User: The binder covers a surface of helices and loops on cytochrome c from a Deltaproteobacteria bacterium.

The target sequence is: MRRVLPLVLVAACNTSTGAGSSVDGADLYAKFCAPCHGVAGKPDATMIARLGVRDLTSPELRARITPALIDYQIRAGSQNKLMPSFAGAFTDEQIKAIAEYVASPKFLAR

The starting binder sequence is: GEEGEISEEIREEIERRKEFLQKEFKEDIKKVPKGEAKLAKKKFQKKLKAFYEEAAKAGGNKIKVFMEFMKAIMEIDKLIPKKYLQ

In silico complex, binder last:
Amino acid sequence: MRRVLPLVLVAACNTSTGAGSSVDGADLYAKFCAPCHGVAGKPDATMIARLGVRDLTSPELRARITPALIDYQIRAGSQNKLMPSFAGAFTDEQIKAIAEYVASPKFLAR
Amino acid sequence: GEEGEISEEIREEIERRKEFLQKEFKEDIKKVPKGEAKLAKKKFQKKLKAFYEEAAKAGGNKIKVFMEFMKAIMEIDKLIPKKYLQ
């Protein structure tokens, strides 16, 4: 009868504005970051050419990558705004989870 | 917004993305022979309209707006044969 209303209310309890309730960094990356950055962190040639998407596997980046660096980048977006700020679109916990995943050796391993 | 109201911030985001797509295509289409450019321009307008419509349907979901922008980038990039983009 009103099953949709109770589910909508629960789903809207200030958990997120667009990314759902997951806090699994690998899952969030695959769903929301990979279309631009590539499943393994290596962007499609079109993304590089059109948007300047950074290769997340490059030796230069990996040498200095930290969870804090990635967390900042997700929150701020890029200087030219082609990567938007995701503050408010992901919860703080979700941003932390993505940042830890991307910064981890697990991100590079298959 | 419960029914998909779009904040001014999201409207500005959509317009920024639309302007980027237009700028990119405008530069690319200059490189295309006049006879082939007409069809590419028609397809571009169709893709641009589709982007705007789908982004507006996102209901203020910033992530969905960005995902539609990504889709549009890939589709529009294919409208210009690579041989003209050297």

What does that surface offer?

Expert: The target presents a largely hydrophobic patch that includes F32, P35, C36, M47 and L51, along with L82, P84, F86 and F90 in a loop. Polar residues such as D44, T46, R50 and K81 accompany it. The binder meets this surface with helices 1 and 3.

All structures and outcomes here are computational predictions, so real binding may differ. Each variant is compared with the parent sequence, meaning the best design up to that point.

User: In binder helix 1, R17 touches target L82 and hydrogen-bonds to the backbone of K81 and L82, while E24 forms a salt bridge with target R50. What do R17M and E24I do together?

Expert: Computed binding goes down, and the variant cannot be placed reliably on the target. Neither new side chain can make the old polar interactions, which may explain the loss, though the two mutations share the result.

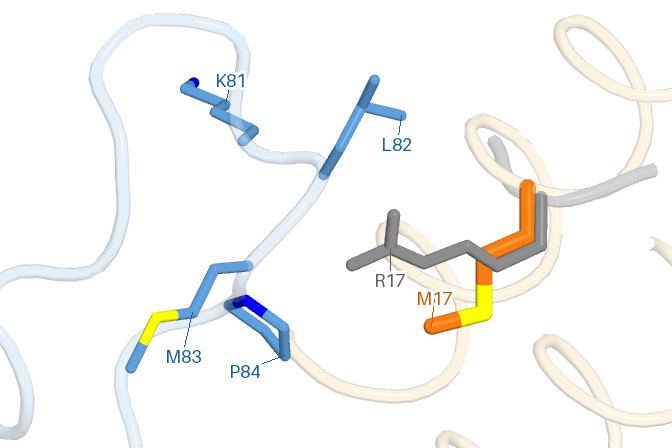
R17M near target K81, L82 and P84, with the old side chain gray, the new one orange and target residues blue. In every panel, a dashed line is a polar contact in that particular model; the discussion ignores those that don't recur across predictions.

User: Binder F66, in helix 3, rests against target P84 and F86. How about F66Y?

Expert: Computed binding stays about level. Tyrosine keeps both contacts and reaches target C36, while binder R16 loses touch with target K81. There appears to be room for the hydroxyl but little benefit from it.

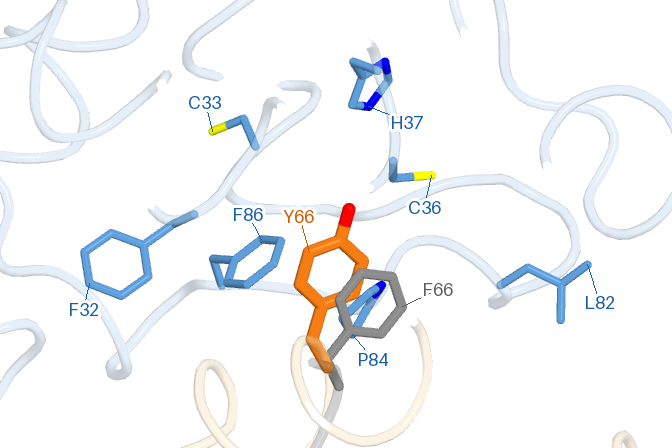
F66Y among target C36, P84 and F86.

User: What about R17T alone, at the arginine that bonds to the target's K81 and L82 backbone?

Expert: The variant is expected to bind about as well as the parent sequence. Threonine makes no lasting target contact, while binder F69 picks up L82. The arginine's hydrogen bonds seem dispensable, which casts suspicion on E24I in the earlier pair, although methionine may behave differently from threonine.

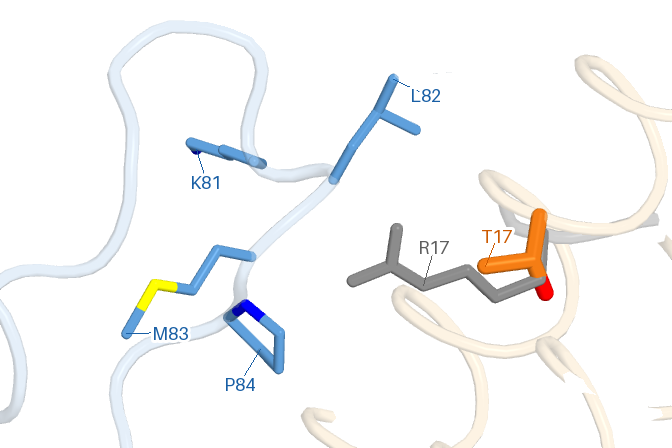
R17T beside target K81 and L82.

User: Binder F20, in helix 1, lies against target L51 and L82. Binder I63, in helix 3, meets F32, F86, A89 and F90. What follows from F20D with I63T?

Expert: Computed binding goes down sharply, and no dependable bound arrangement emerges. Both mutations put polar groups against hydrophobic surface, where shedding water is probably costly. Their separate effects are unknown.

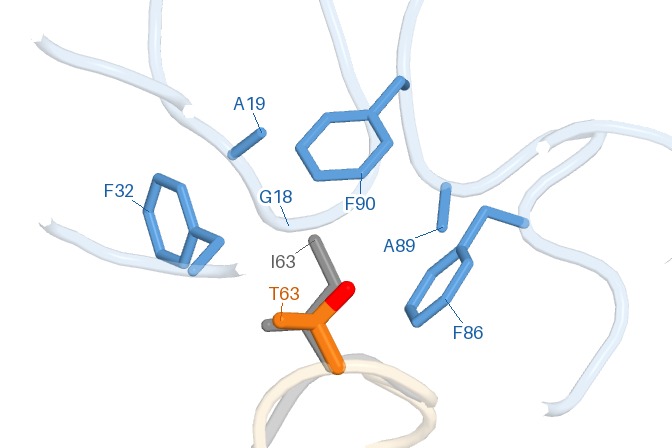
I63T near target F32, F86, A89 and F90, with the variant overlaid on the earlier design's pose.

User: Binder M74, in helix 3, touches target T46 and M47. What happens with M74K?

Expert: There is little change in computed binding. Lysine keeps M47, gives up T46 and hydrogen-bonds to the backbone of target P35. Its long carbon chain probably stands in for methionine while its charged tip finds a polar partner.

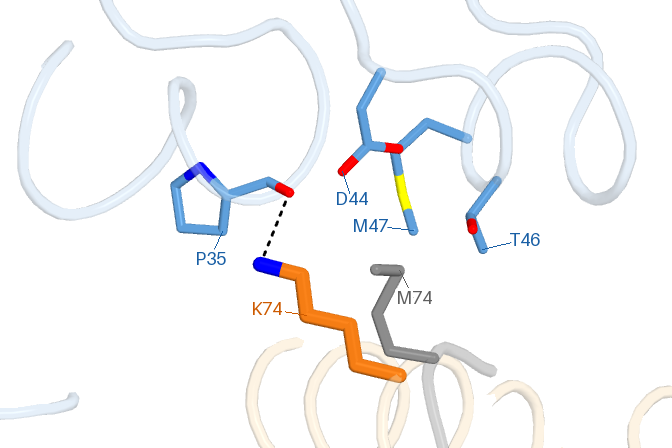
M74K with target P35, D44, T46 and M47.

User: Binder K62, in helix 3, hydrogen-bonds to the backbone of target S85, and F66 sits against P84 and F86. What do K62R and F66R give?

Expert: This variant is expected to be a weaker binder, and its position on the target is uncertain. K62R conserves the charge, so the new charge that F66R brings to a hydrophobic spot is the likelier cause, but neither mutation is tested alone.

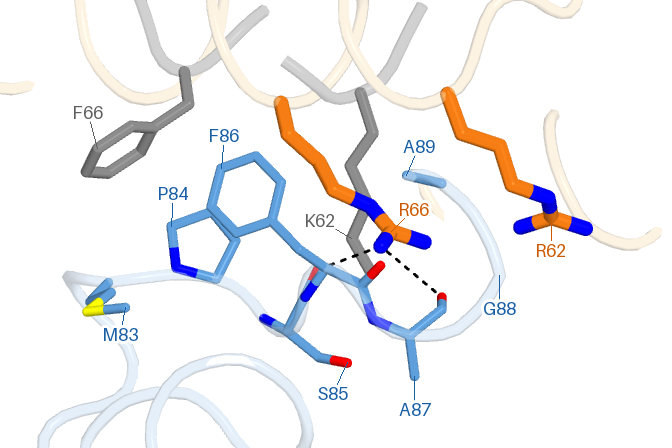
K62R and F66R along the target loop containing P84, S85 and F86.

User: Binder M70, in helix 3, contacts target C36, M47 and L51. How does M70V fare?

Expert: Computed binding goes up, and M70V enters the parent sequence. Valine sits against P35 and C36, without methionine's contacts to M47 and L51. A branched, less flexible side chain may settle more readily here, though the contacts alone do not explain the gain.

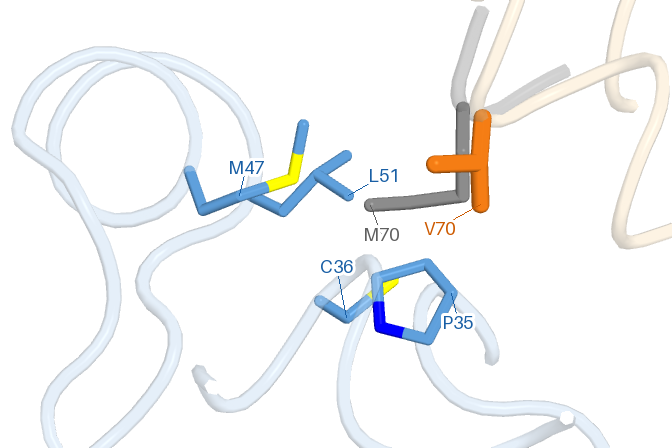
M70V amid target P35, C36, M47 and L51.

User: Binder E24 pairs with target R50, and I63 now touches A19 as well as F32, F86, A89 and F90. What about E24F with I63V?

Expert: A weaker binder is expected. F24 leans against R50 but cannot form the salt bridge, and V63 loses A19 and F90. Elsewhere, binder M67 gains target P35 and binder I73 loses L51. Either the missing charge pair or the reduced hydrophobic contact could be responsible.

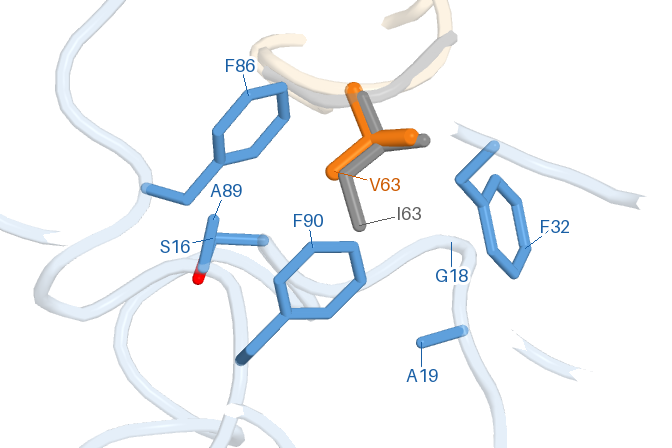
I63V facing target A19, F32, F86, A89 and F90.

User: Binder R16, in helix 1, touches target K81, putting two positive charges close together. What does R16F do?

Expert: The variant is expected to be a stronger binder, so R16F is carried forward. Phenylalanine lies against both K81 and L82, and binder M67 gains target P35. The mutation probably relieves charge repulsion while giving the leucine and the lysine's carbon chain a nonpolar partner.

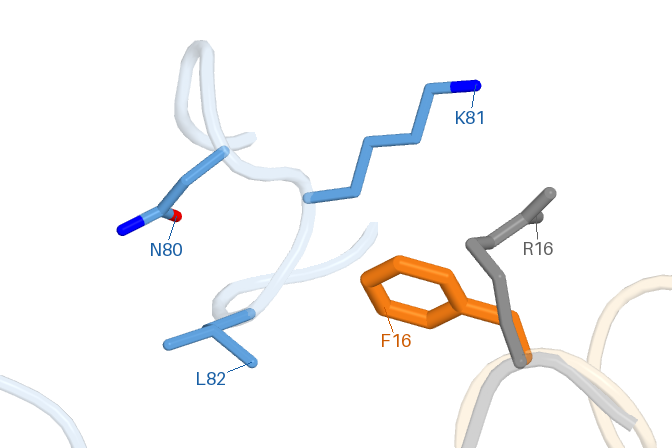
R16F next to target N80, K81 and L82.

User: In binder helix 3, I73 touches target R50 and L51, and M74 touches T46 and M47. What comes of I73V with M74R?

Expert: Computed binding goes up, and both mutations join the parent sequence. V73 keeps R50 and L51 and adds M47. R74 keeps M47, hydrogen-bonds to the P35 backbone and forms a salt bridge with target D44.

Lysine at 74 makes that backbone bond without the salt bridge and changes little, so reaching D44 is a plausible source of the gain. Still, neither mutation is isolated.

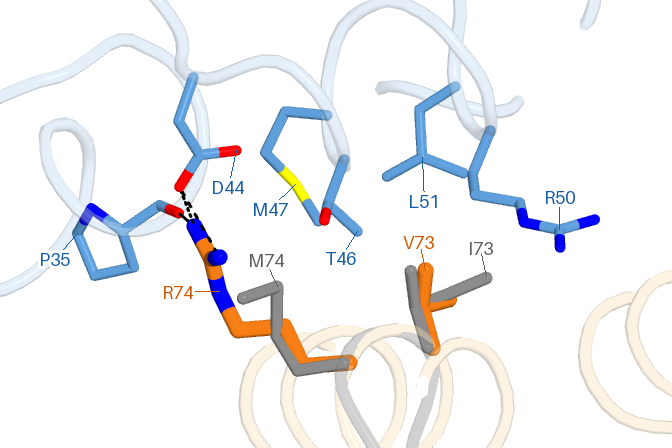
I73V and M74R with target P35, D44, M47, R50 and L51.

User: Binder F66 currently contacts target C36, P84 and F86. What is the effect of F66A?

Expert: Computed binding is essentially unchanged. Alanine retains only F86. Binder R17 shifts its nonpolar contact from target L82 to P84, and binder K62 gains A89 and a hydrogen bond to the A87 backbone. These adjustments may compensate, and the ring appears optional.

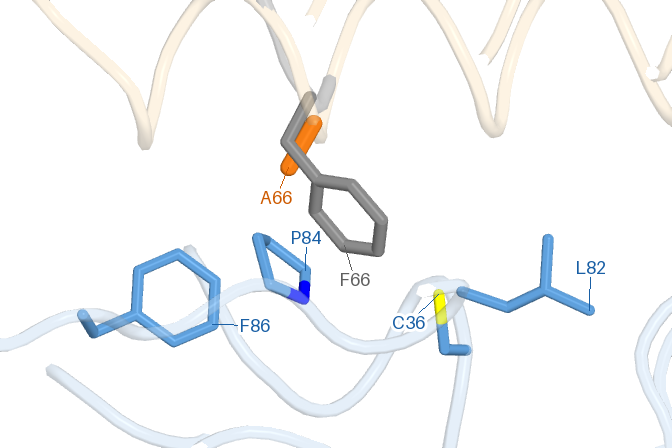
F66A near target C36, P84 and F86.

User: Binder F69, in helix 3, rests on target L51. How does F69Y compare?

Expert: It is expected to be a much weaker binder. Tyrosine still touches L51, but binder F16 and R17 both lose contact with target L82, including the arginine's hydrogen bond to it. The hydroxyl may be poorly accommodated in this hydrophobic space, disturbing how helix 1 meets the loop.

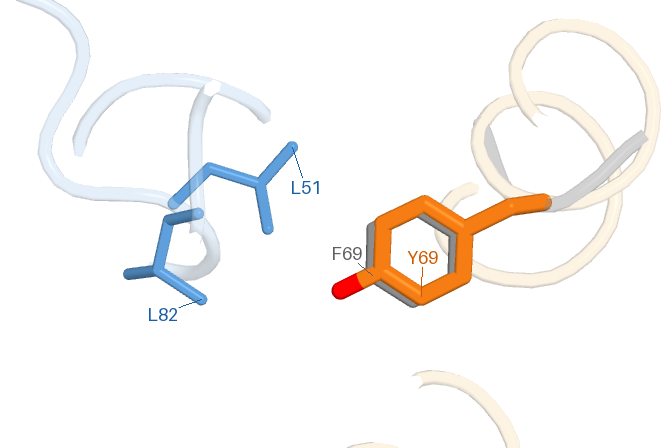
F69Y beside target L51 and L82.

User: And F69I, replacing the same ring against target L51?

Expert: Computed binding goes down steeply. Isoleucine holds no consistent target contact, and the only new contact is between binder K62 and target A89. Taken with tyrosine, this suggests the position needs both phenylalanine's reach and its wholly nonpolar ring.

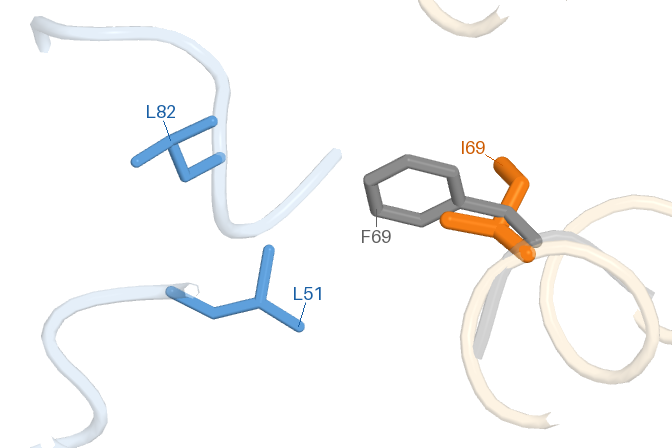
F69I with target L51 and L82.

User: Binder V70 now touches target P35, C36 and M47. What about V70L?

Expert: The expected binding is similar, so valine stays. Leucine keeps P35 and C36 but loses M47. Binder F66 loses C36, V73 loses L51, and K62 gains a hydrogen bond to the target's A87 backbone. Since either branched residue serves, small size alone probably does not explain valine's advantage over methionine.

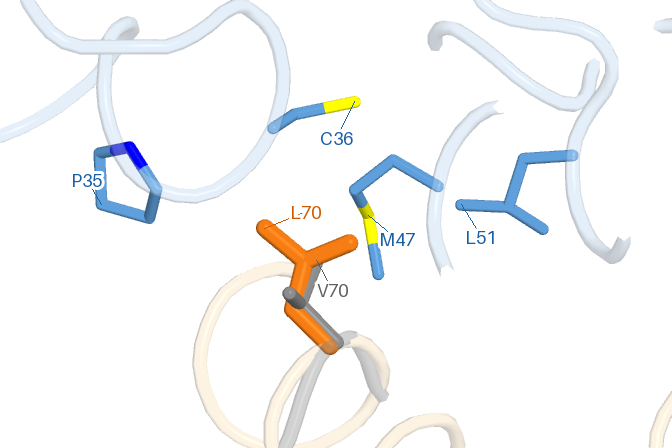
V70L among target P35, C36, M47 and L51.

User: Binder F20 spans target L51 and L82. What happens with F20M?

Expert: Computed binding goes down. Methionine touches L82 but not L51, and binder F16 and R17 lose their nonpolar contacts with L82. The broad ring likely bridges the leucines and steadies its neighbors in a way a flexible chain cannot.

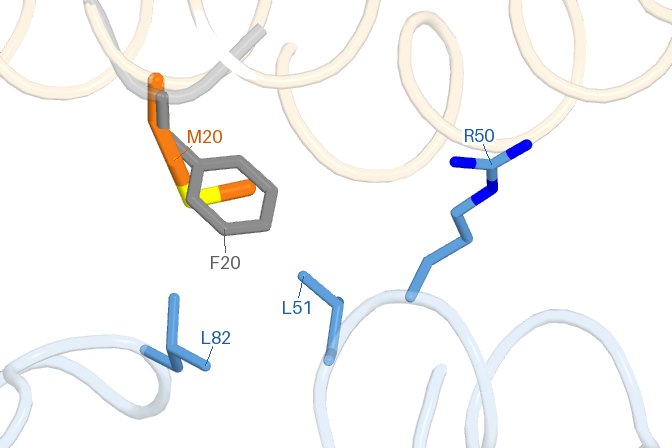
F20M near target R50, L51 and L82.

User: Binder K62 bonds to the target's S85 backbone, and I63 meets A19, F32, F86, A89 and F90. What do K62L and I63V do together?

Expert: Computed binding holds roughly steady. L62 exchanges the hydrogen bond for contact with A89, and V63 keeps F32, F86 and F90. Valine seems tolerable at 63, which points toward E24F in the earlier pairing with I63V, although leucine could be masking a cost here.

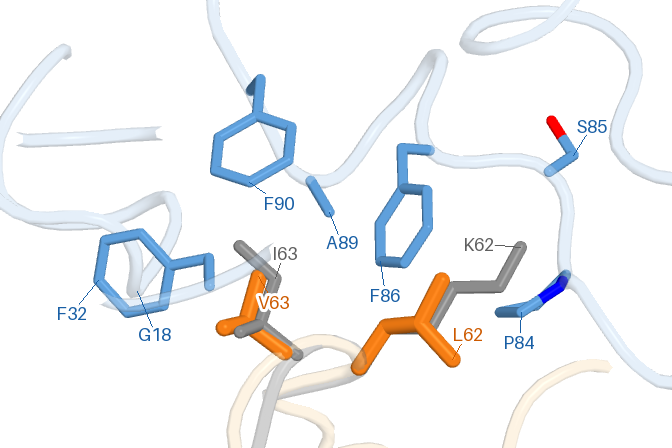
K62L and I63V with target F32, S85, F86, A89 and F90.

User: What about K62I alone, again replacing the lysine that bonds to target S85?

Expert: This variant is expected to be neither a stronger nor a weaker binder. Isoleucine touches target P84 and A89. The backbone hydrogen bond appears replaceable by modest hydrophobic contact, and the parent sequence keeps its lysine.

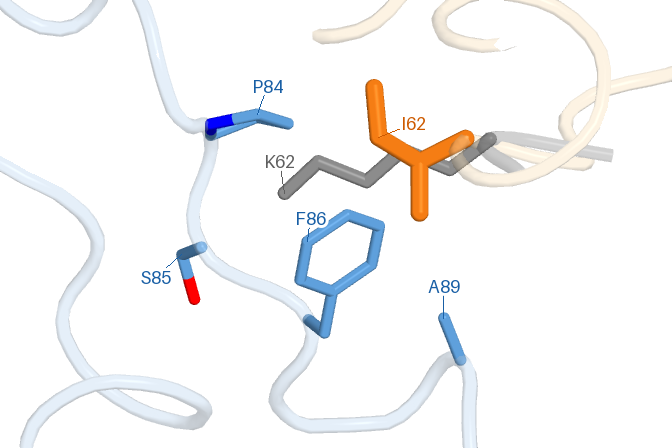
K62I beside target P84, S85, F86 and A89.

User: Which design comes out best overall?

Expert: The best carries R16F, M70V, I73V and M74R. It is expected to be a much stronger binder than the starting design, and its interface is predicted with confidence.

Its sequence is: GEEGEISEEIREEIEFRKEFLQKEFKEDIKKVPKGEAKLAKKKFQKKLKAFYEEAAKAGGNKIKVFMEFVKAVREIDKLIPKKYLQ

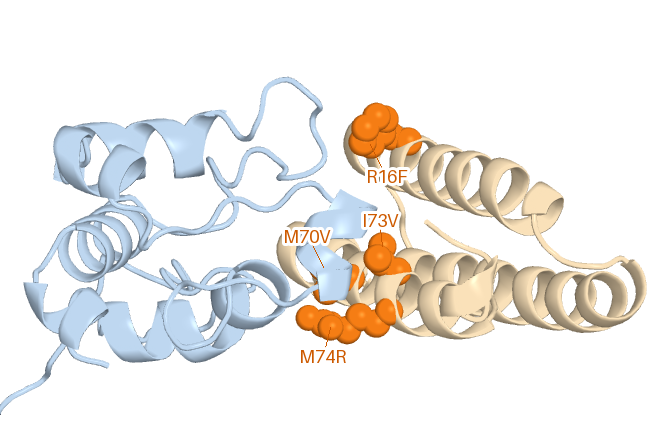
The final complex, with the target pale blue, the binder pale orange and side chains that differ from the start as orange spheres.

User: What does this target want from a binder?

Expert: The predictions favor phenylalanines around target L51 and L82. Binder F69 is the most sensitive position tested alone, F20 bridges the two leucines, and F16 suits K81 and L82 better than arginine does. In helix 3, they favor a branched hydrophobic residue at 70, against target P35 and C36, and appear to favor one at 63, against F32, F86 and F90.

Around that core, the favored design matches the target's charges. Binder E24, D28 and D77 pair with target R50, though D28 and D77 are never varied and E24 changes only in pairs. Binder R74 reaches target D44, with its benefit seen only alongside V73. Positions 17, 62 and 66 are more forgiving.

The predictions argue against tyrosine or isoleucine at 69, methionine at 20 and a positive charge at 16, beside target K81. On the less certain evidence of paired mutations, they also disfavor removing the acid at 24, placing polar residues at 20 and 63, and putting arginine at 66.